Researcher: The target is a Ras-related protein Rab from Percomorphaceae, and the binder is an antibody Fv with a heavy chain (HC) and a light chain (LC).

Target sequence: MKEHLLKILVIGDGNVGKSSFVHRYVNGQFNRTYKMTVGVDFSVKMLHWSDKEKVRVQLWDIAGQERFISMTRIYYKGAVGCVVMFDVTDSSSFLKCHQWKQDLDNKAMLPKGSSIPCILLANKSDLSHWAVPADRIEMFCKANGFFTRMATSVKDNKNIDEAMRSLVKEILSIQSSLDPPLPKTEDSVDPEQDSQLSNGAGQSCC

Starting HC and LC, each numbered sequentially along its chain: VH: DVQLQESGPSLVKPSQTLSLTCSVTGDRITRNAWSWIRKFPGNRLEYMGYVPSEDLTDYNPSLKSRISITRDTSKNQYYLDLNSVTTEDTATYYCANVFLEYWGQGTLVTVSA VL: DIVLTQSPATLSVTPGNSVSLSCRASQSVSTNLHWYQQKSHESPRLLIKAASTLESGIPSRFSGSGSGTDFTLSINSVETEDFGMYFCQQDKNFPFTFGGGTKLEIK

Folding the sequences together gives this model.
């Protein structure tokens, strides 16, 4: 049985329903939520992907840092996919997705320098007063390099599992085509960068 | 630090096109969405529109189809074209990012015969 | 279009006293309400974003409150550098709109 560990970022403005989405997704009977001390929460969900594969999804939520467009390198390190979310009734939350995607593409790259796969979620789709028309969302999705978009509703439990399954499928497809030679087992920190700095830290005598 | 500077004519005749340039320094124009705002005599502010990319521009309906906002990423500039101006278009014009966190100094444009 | 109505139009205050400025929206803007200061011959400066979040570099004597349709900008112990125009702005729905402004002047 092969098990995949996927670090997935969840990004969006405050009040778009990001935490509620994560809570609904992981609160199936086989899921757990963990709190980190550095103002980032993450949740774990185990998926029985196929008869031969299990997927452990780690969702990293940047709670309380949404007002900062540029996120720290620690949040991006090791991420293999991203959910970018906005509220369909909030034009500002939609426009912030552009800046989030640009920052992500500059800081979170696959081994060959290509962007990690990102899904665009149009949340609160149950509400009738959309500030962002569906055709505009489609144009935005294509122009910014999201691999797809999906309308979601936490209230109506609409497309929550479907969105995550779509993202996991895209991540696994990209990983199988890359065939990485030596995957690392632990890590939010790059050992090669630390080994260069170990001379600097132990060599302040220099 | 991001800095914005408006440039263009200070006087435009009625029925002509008002054309302004915003030069952006301190970051690449592609990393933000950018806007034009104007302030009329009497302190009324109007959000004119924004451009994240040319296919995704959005314009205030009050300007109907008179407005065009475009960008040139090679020059790190974006532009305002306002067609068929009247004296009611006399205002101080500002460039800013879409969320109005960074503003240019503003340029007064007078529309007069 | 969402109309933002600011009151009062002019507010005269002696330095050292505190004031409150009102902004009311014609429909709910949730917390998508931002406050700007504009002094003579200057560009607008962001003070408060998302109704209550103080922008970096803005003195702590400024604060914002409210949600939905009713919003307040408060200035504790007004200083001489605070005189000028104050505008509210919404970005819930496009077109984004501004209030008509409140002039804060020395009494």
């Amino acid at each position: 049985m092969k098990e995949h560990l996927l670090k997935i970022l969840v990004i969006g403005d405050g009040n778009v329903g990001k935490s509620s989405f994560v809570h609904r997704y992981v609160n199936g009977q086989f899921n757990r939520t963990y709190k980190m001390t550095v103002g980032v929460d993450f949740s774990v969900k185990m998926l029985h992907w196929s008869d031969k594969e299990k997927v452990r999804v780690q969702l990293w939520d940047i709670a309380g840092q949404e007002r900062f467009i540029s996120m720290t390198r620690i949040y991006y390190k090791g991420a293999v996919g991203c959910v970018v979310m906005f509220d369909v009734t909030d034009s500002s939350s939609f426009l912030k997705c552009h800046q989030w995607k640009q920052d992500l593409d500059n800081k979170a790259m696959l081994p060959k320098g290509s962007s990690i796969p990102c899904i665009l979620l149009a949340n609160k789709s149950d509400l009738s007063h959309w500030a962002v028309p569906a055709d505009r969302i489609e144009m935005f999705c294509k122009a910014n390099g999201f691999f797809t978009r999906m309308a979601t509703s936490v209230k109506d439990n609409k497309n929550i599992d479907e969105a995550m399954r779509s993202l996991v499928k895209e991540i696994l497809s990209i990983q199988s085509s890359l065939d990485p030679p030596l995957p690392k087992t632990e890590d939010s920190v790059d050992p090669e960068q630390d080994s260069q700095l170990s001379n600097g830290a132990g060599q302040s005598c220099c | 630090d991001v800095q914005l500077q408006e440039s263009g004519p200070s006087l435009v005749k009625p029925s002509q096109t008002l054309s302004l340039t915003c030069s952006v320094t301190g970051d690449r124009i592609t990393r933000n969405a950018w806007s034009w705002i104007r302030k009329f005599p009497g302190n009324r502010l109007e959000y004119m529109g924004y451009v994240p990319s040319e296919d995704l521009t959005d314009y205030n309906p009050s300007l109907k189809s008179r407005i065009s906002i475009t960008r040139d990423t090679s020059k790190n500039q974006y532009y305002l074209d306002l067609n068929s101006v009247t004296t009611e278009d006399t205002a101080t014009y500002y460039c800013a990012n879409v969320f109005l966190e960074y503003w240019g100094q503003g340029t007064l444009v007078t529309v007069s015969a | 279009d969402i109309v933002l109505t600011q009151s009062p139009a002019t507010l005269s205050v002696t330095p050292g006293n505190s004031v409150s400025l009102s902004c009311r929206a014609s429909q709910s803007v949730s917390t998508n309400l931002h406050w700007y200061q504009q002094k003579s011959h200057e560009s607008p400066r962001l003070l408060i974003k998302a109704a209550s979040t103080l922008e970096s570099g803005i003195p702590s004597r400024f604060s914002g409150s409210g949600s939905g349709t009713d919003f307040t900008l408060s200035i504790n112990s007004v200083e001489t550098e605070d005189f000028g125009m104050y505008f509210c702005q919404q970005d819930k729905n496009f077109p984004f709109t501004f209030g008509g402004g409140t002039k804060l002047e020395i009494k």

Every structure and every binding effect discussed here is computed, not measured. Trial 1 makes one mutation in the third CDR loop of the light chain, LC Lys92Gln. What does it do?

Modeller: Predicted affinity falls sharply. In the starting design, the LC Lys92 side chain hydrogen-bonds to the target's Thr89 and packs against Thr89 and Asp90, while its backbone bonds to the target's Ser91. With Gln92, the model no longer settles on a dependable placement, so there are no new contacts to read. A likely reason is charge: lysine is positive and suits a site beside the acidic Asp90, whereas glutamine is neutral. The starting design remains the working design.

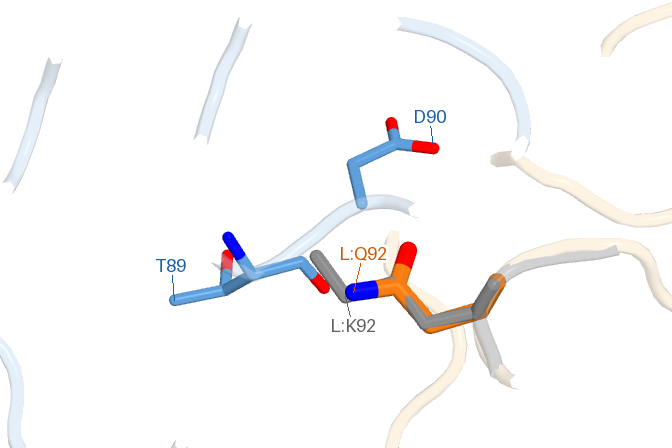
LC Lys92Gln laid onto the earlier design's pose, near the target's Thr89 and Asp90, with the old side chain in gray, the new one in orange and target residues in blue. Each close-up shows one of several predicted models, with close polar atoms joined by dashes; the discussion ignores those that don't recur across predictions.

Researcher: Trial 2 moves to the third CDR loop of the heavy chain, with HC Phe99Val. How does the smaller side chain fare?

Modeller: The mutation is predicted to be very damaging. HC Phe99 lies across four target residues, Ser92, Leu95, Lys96 and Gln99. Val99 keeps only the contact with Lys96, and the hydrogen bond between HC Asn32 and the target's Gln99 disappears as well. Valine is probably too small to cover the surface that the aromatic ring covers. The working design is unchanged.

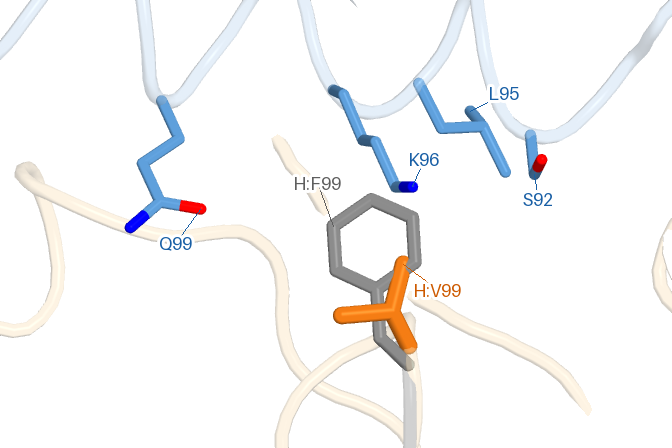
HC Phe99Val beside the target's Ser92, Leu95, Lys96 and Gln99.

Researcher: Trial 3 is LC Phe94Leu, in the same light-chain loop as Lys92. Does this position matter?

Modeller: The predicted effect is strongly negative, which the contacts don't foreshadow. LC Phe94 only grazes the target's Ser91 in the working design, and with Leu94 the model gives no trustworthy placement to compare. So little contact is lost directly that the size of the drop stays unexplained. Phe94 is kept.

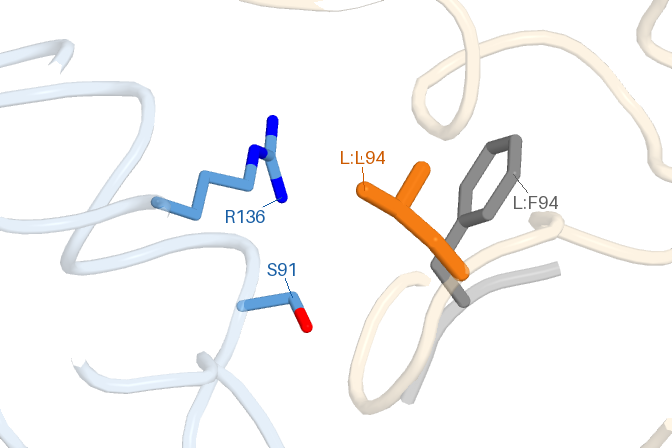
LC Phe94Leu, with the target's Ser91 and Arg136 drawn.

Researcher: In trial 4, the first CDR loop of the heavy chain changes, by HC Arg31Tyr. What happens when a positive charge gives way to an aromatic ring?

Modeller: The modelled interface deteriorates badly. Yet HC Arg31 sits at the margin, making only light contact with the target's His98, Gln102, Asn106 and Gln99, and Tyr31 still brushes all of these but Gln99. The contacts don't account for so large a loss. Arg31 stays in the working design.

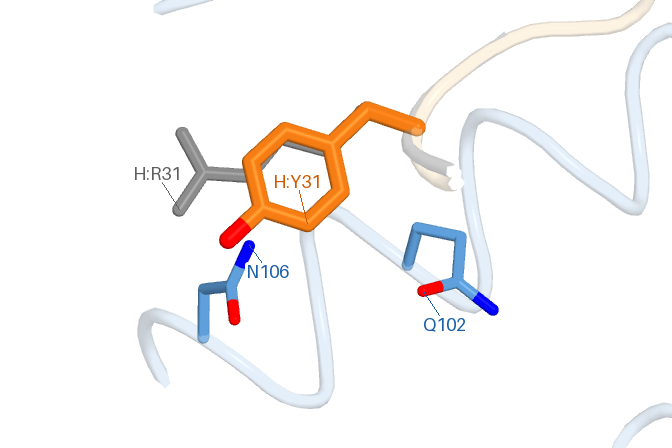
HC Arg31Tyr near the target's Gln102 and Asn106.

Researcher: Trial 5 returns to the third light-chain loop with LC Asp91Phe. Can a large aromatic residue replace the aspartate?

Modeller: Not according to the prediction, which shows a large fall in affinity. LC Asp91 hydrogen-bonds to the target's Ser92 through both its backbone and its side chain, and packs against the same serine. Once Phe91 is in place, the binder has no reliable modelled position. Phenylalanine's side chain cannot hydrogen-bond and is much bulkier, which probably makes it a poor partner for a small polar serine. The aspartate is retained.

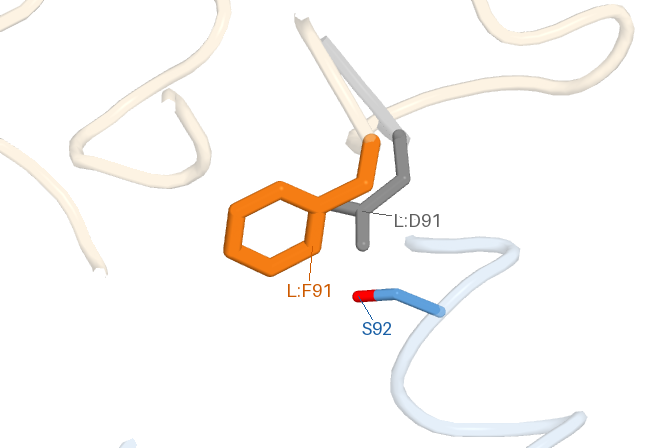
LC Asp91Phe beside the target's Ser92.

Researcher: Trial 6 goes to the first heavy-chain loop, with HC Asn32Leu. This swaps a polar side chain for a greasy one of similar size. What is the result?

Modeller: Predicted affinity rises, and the mutation is carried forward. HC Asn32 hydrogen-bonds to the target's Gln99; Leu32 gives up that bond and packs against the same glutamine instead. The gain suggests that nonpolar packing is worth more here than the single polar contact. The working design now has HC Leu32.

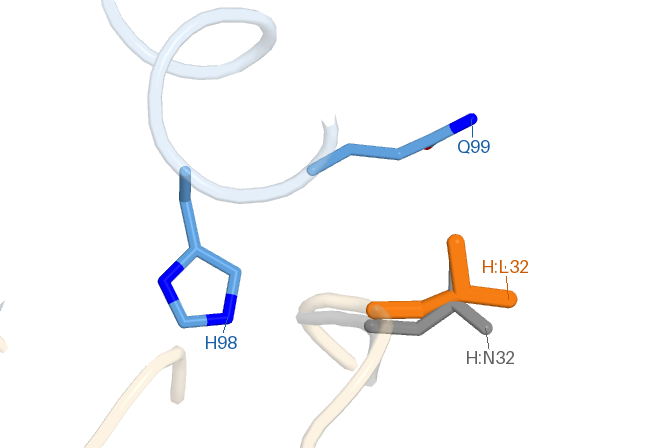
HC Asn32Leu near the target's His98 and Gln99.

Researcher: Trial 7 combines three mutations: HC Pro52Leu and HC Asp58Glu in the second heavy-chain loop, and LC Lys92Arg in the third light-chain loop. How does the set do?

Modeller: The modelled interface improves again, and all three mutations enter the working design. HC Pro52 packs against the target's His98, while Leu52 also reaches Leu95 and Phe140. HC Asp58 rests against the target's Arg136, and Glu58 adds a salt bridge to it. LC Arg92 keeps the lysine's bonds to the target's Thr89 and Ser91 and gains a salt bridge with Asp90. One contact is lost, the hydrogen bond from the HC Leu56 backbone to Arg136. Wider nonpolar contact and better charge pairing may both contribute, but the trial cannot say which mutation earns the gain.

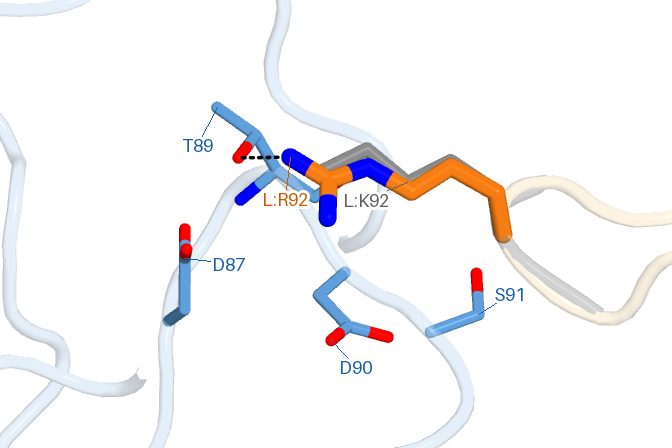
LC Lys92Arg, one of the three mutations, near the target's Asp87, Thr89, Asp90 and Ser91.

Researcher: Trial 8 tests HC Thr30Ile, in the first heavy-chain loop. Does the loss of the hydroxyl group matter?

Modeller: The mutation is predicted to be tolerated, with no real change in affinity. Residue 30 hydrogen-bonds to the target's His98 through its backbone, and that bond is present with either side chain. This probably explains why the swap makes so little difference. As there is no gain, the working design keeps Thr30.

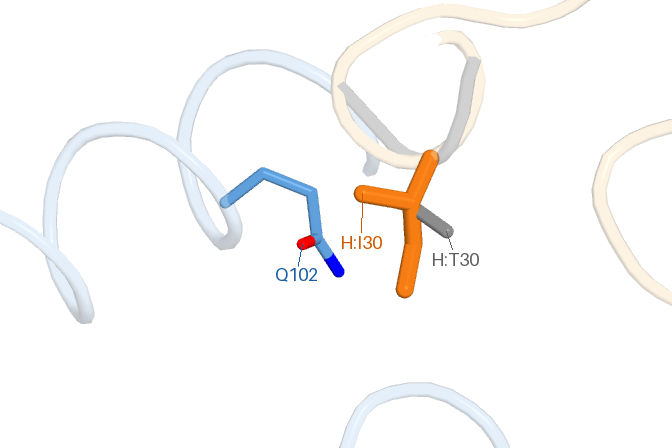
HC Thr30Ile, with the target's Gln102 drawn.

Researcher: Trial 9 also has three mutations: HC Leu32Gln, LC Asp91Thr and LC Asn93Trp. What do they do together?

Modeller: Predicted affinity falls, clearly though not drastically. HC Gln32 trades packing against the target's Gln99 for a hydrogen bond. LC Thr91 keeps the backbone bond to Ser92 but loses the aspartate's side-chain bond and packing. LC Trp93 does gain contact with Thr89 and Ala131, and LC Asn32 picks up a bond to Ser92. Against that, HC Leu52 loses Leu95, HC Leu56 loses Ala143, and the salt bridge from HC Glu58 to Arg136 is gone. The new contacts apparently don't repay the lost ones, but the blame cannot be divided among the three. The working design stands.

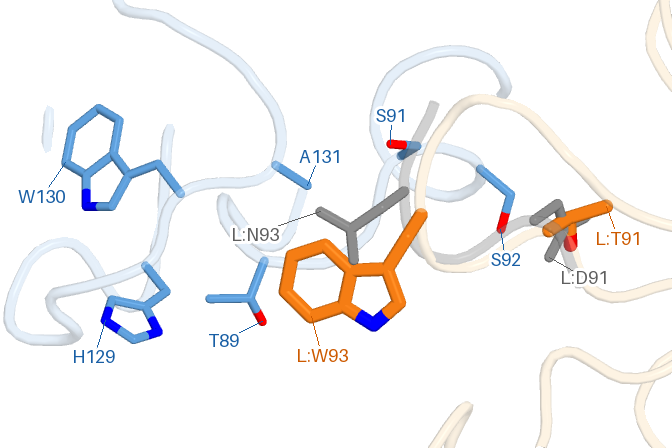
LC Asp91Thr and LC Asn93Trp near the target's Thr89, Ser91, Ser92, His129, Trp130 and Ala131.

Researcher: Trial 10 goes back to a position seen before, now with a larger ring: LC Phe94Trp. Any effect?

Modeller: Affinity is predicted to hold steady. Both Phe94 and Trp94 touch the target's Ser91 only lightly, so there is little for the mutation to alter. Tryptophan is also aromatic, which may be why it is accepted. Phe94 remains.

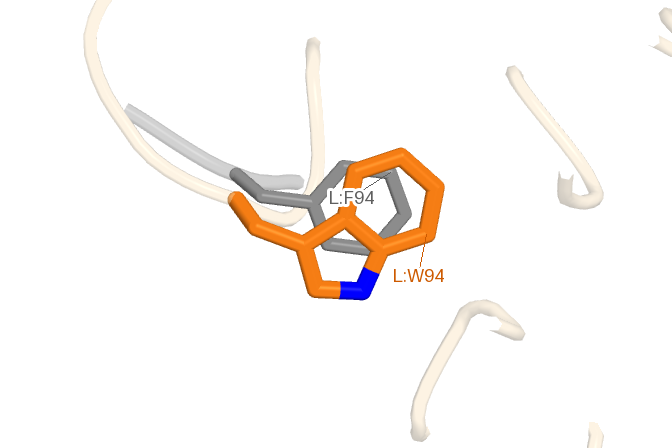
LC Phe94Trp, with no target residue close enough to be drawn.

Researcher: Trial 11 is HC Leu32Ile, a change of shape at a position already mutated once. Is the branching important?

Modeller: It makes no appreciable difference to the prediction. Ile32 packs against the target's Gln99 just as Leu32 does, although HC Leu52 loses its contact with Leu95. The two side chains are about equally large and nonpolar, which probably makes them interchangeable here. Leu32 stays.

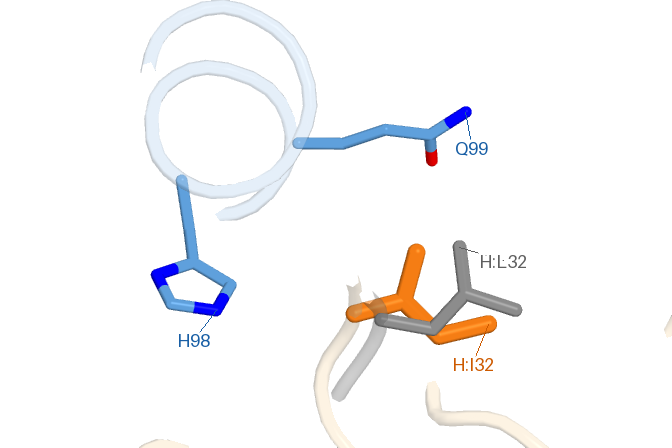
HC Leu32Ile near the target's His98 and Gln99.

Researcher: Trial 12 brings in HC Leu52Tyr and HC Ser53Glu in the second heavy-chain loop, with LC Phe96Asn in the third light-chain loop. How does the complex respond?

Modeller: The predicted effect is strongly negative, and the binder moves to a different place on the target. In the working design, HC Leu52 packs against Leu95, His98 and Phe140, HC Ser53 just meets Ala143, and LC Phe96 packs against Ser91 and Leu95. In the new pose, HC Tyr52 lies against Val38, Ile74 and Lys77, HC Glu53 against Lys77, and LC Asn96 hydrogen-bonds to Ser70. Replacing two nonpolar anchors with more polar residues may weaken the hold on the original site, though the three mutations are not separated. None is kept.

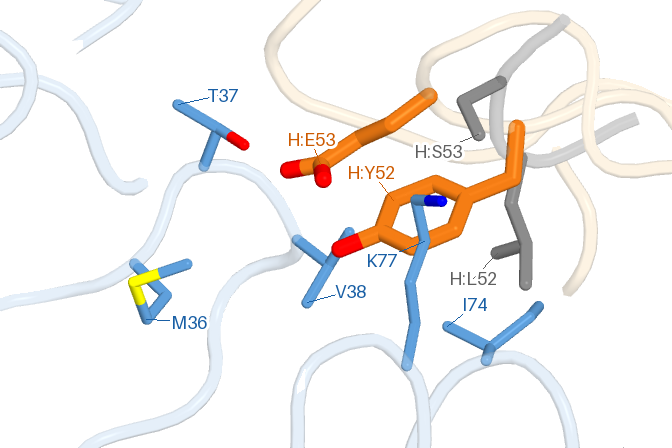
HC Leu52Tyr and HC Ser53Glu, with the old binder laid onto the new pose, near the target's Met36, Thr37, Val38, Ile74 and Lys77.

Researcher: Trial 13 changes the arginine that arrived in trial 7, by LC Arg92Leu. Is a nonpolar residue of fair size enough?

Modeller: It is predicted to be severely damaging. LC Arg92 forms a salt bridge with the target's Asp90 and side-chain hydrogen bonds to Thr89. Leucine can form neither, and the model finds no placement worth trusting. As with glutamine in trial 1, losing the positive charge is the likeliest cause. Arg92 is kept.

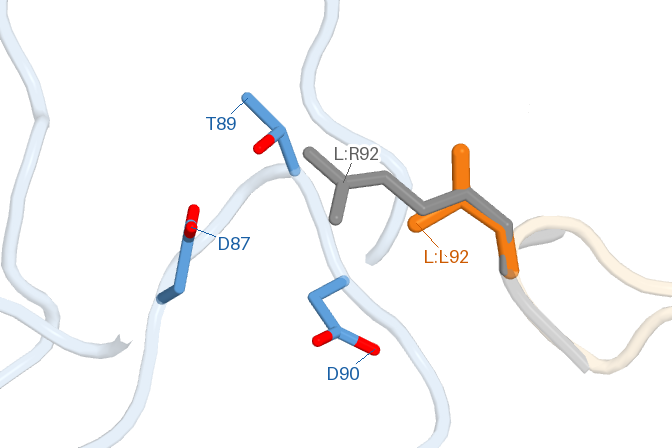
LC Arg92Leu laid onto the earlier design's pose, near the target's Asp87, Thr89 and Asp90.

Researcher: Trial 14 groups HC Asp55Asn and HC Leu56Phe, neighbours in the second heavy-chain loop, with LC Phe94Ile. Where does that leave the design?

Modeller: Level with the working design, as far as the prediction can tell. HC Phe56 still packs against the target's Met139 and Phe140, gaining Phe94 and Arg136 but losing Ala143. HC Asn55 and LC Ile94 each keep the same faint contact as before, with Met139 and Ser91 respectively. Elsewhere, HC Leu52 loses Leu95 and HC Glu58 no longer packs against Arg136. These gains and losses may roughly cancel. The set is not adopted.

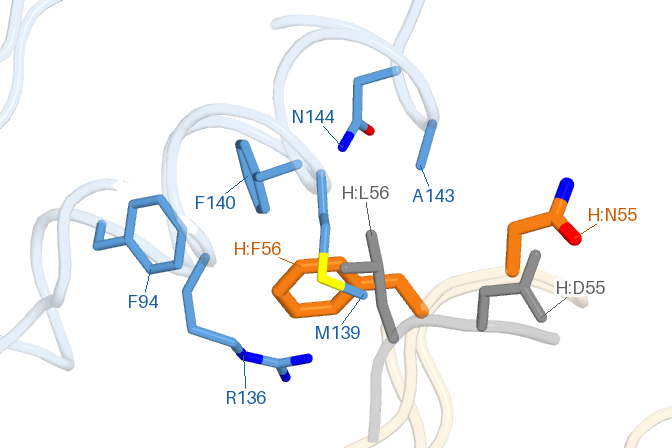
HC Leu56Phe and HC Asp55Asn near the target's Phe94, Arg136, Met139, Phe140, Ala143 and Asn144.

Researcher: Trial 15 takes HC Tyr50Leu, HC Phe99Asn and LC Arg92Gly together. What does the model make of it?

Modeller: Predicted affinity drops steeply, and no dependable pose emerges. The working design has HC Tyr50 against Leu95, HC Phe99 across Ser92, Leu95 and Lys96, and LC Arg92 paired with Asp90. The set removes two aromatic rings and a positive charge, a plausible reason for the collapse, but the share of each is unknown. All three original residues stay.

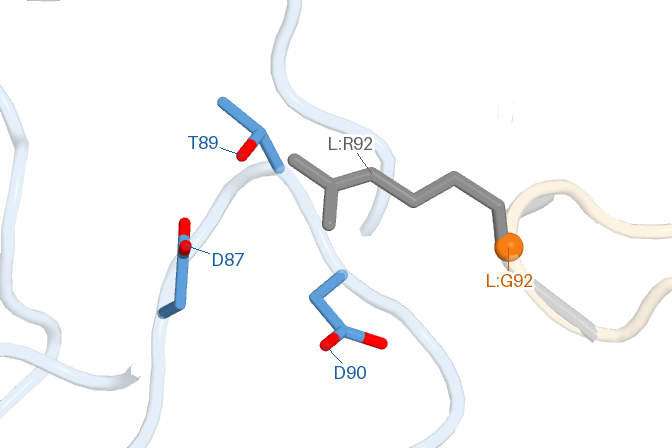
LC Arg92Gly laid onto the earlier design's pose, near the target's Asp87, Thr89 and Asp90.

Researcher: Trial 16 alters three residues of the third light-chain loop at once: LC Asp91His, LC Arg92Tyr and LC Phe94Asp. Does the loop still work?

Modeller: The modelled interface deteriorates greatly, again without a pose that can be relied on. At stake are the bonds from LC Asp91 to the target's Ser92 and the salt bridge from LC Arg92 to Asp90; LC Phe94 contributes only its light touch on Ser91. Tyrosine lacks arginine's positive charge, which probably hurts, but the trial cannot isolate that from the other two changes. The loop is left as it was.

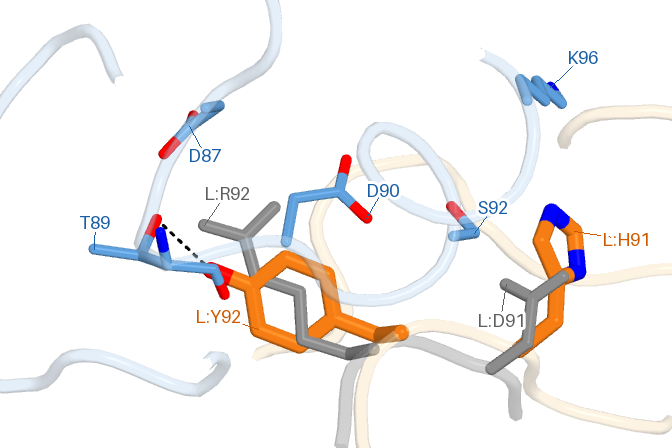
LC Arg92Tyr and LC Asp91His near the target's Asp87, Thr89, Asp90, Ser92 and Lys96.

Researcher: Trial 17 has HC Thr30Val, HC Leu56Ala and HC Val98Tyr, one in each heavy-chain CDR loop. What is the outcome?

Modeller: The combination is predicted to be highly damaging, and the binder's placement becomes uncertain. HC Leu56 packs against the target's Met139, Phe140 and Ala143, and alanine is too small to fill that space, which may be part of the cause. HC Thr30 bonds to His98 through its backbone, and HC Val98 merely skims Leu95. No single mutation can be held responsible. The working design is unchanged.

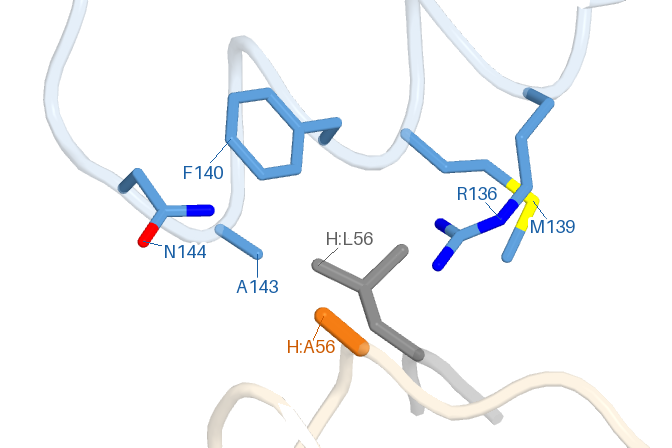
HC Leu56Ala near the target's Arg136, Met139, Phe140, Ala143 and Asn144.

Researcher: Which design is the overall best, then, and how does it differ from the start?

Modeller: It is the one reached in trial 7, carrying HC Asn32Leu, HC Pro52Leu, HC Asp58Glu and LC Lys92Arg. Its predicted affinity is far above that of the starting design, and its modelled pose is well defined.

Final HC and LC: VH: DVQLQESGPSLVKPSQTLSLTCSVTGDRITRLAWSWIRKFPGNRLEYMGYVLSEDLTEYNPSLKSRISITRDTSKNQYYLDLNSVTTEDTATYYCANVFLEYWGQGTLVTVSA VL: DIVLTQSPATLSVTPGNSVSLSCRASQSVSTNLHWYQQKSHESPRLLIKAASTLESGIPSRFSGSGSGTDFTLSINSVETEDFGMYFCQQDRNFPFTFGGGTKLEIK

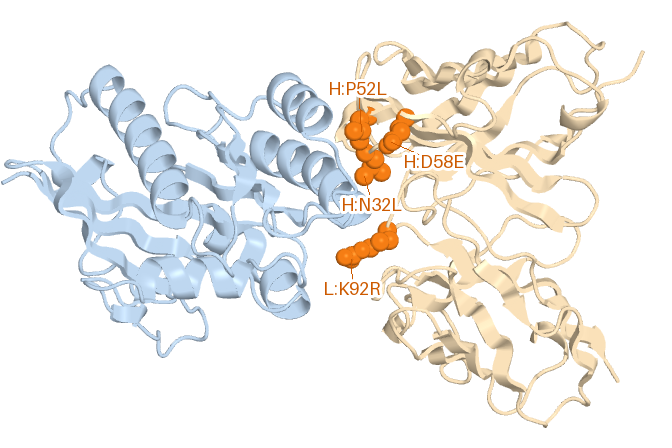
The whole final complex, with the target in pale blue, the binder in pale orange and the side chains that differ from the start as orange spheres.

Researcher: What does this target want from a binder?

Modeller: The predictions favor a positive charge at LC 92, facing the target's Asp90 and Thr89. Both neutral replacements tried alone there, glutamine and leucine, are predicted to be very harmful. Arginine arrives in a favorable set, so its edge over lysine is likely but not isolated. Next to it, LC Asp91 suits Ser92; phenylalanine alone is predicted to fail, while threonine and histidine appear only in losing sets.

On the heavy chain, the predictions favor a large aromatic residue at 99, lying over Ser92, Leu95 and Lys96, and a medium-sized nonpolar one at 32 against Gln99, where leucine and isoleucine do equally well. Leucine at 52, reaching Leu95, His98 and Phe140, and glutamate at 58, paired with Arg136, look useful, but they come in together. At 56, a bulky nonpolar residue seems right beside Met139 and Phe140: phenylalanine is tolerated within a set, and alanine belongs to a set that fails. HC Tyr50 and LC Phe96 also touch Leu95 and are best kept, though neither is tested alone.

What to avoid, then, is removing the charge at LC 92 or shrinking the ring at HC 99. Light contact is no guarantee of freedom either. HC Arg31Tyr and, in the starting design, LC Phe94Leu are both predicted to be costly for reasons the contacts don't show, yet tryptophan at LC 94 is accepted later. HC 30 looks more forgiving, since its bond to His98 comes from the backbone.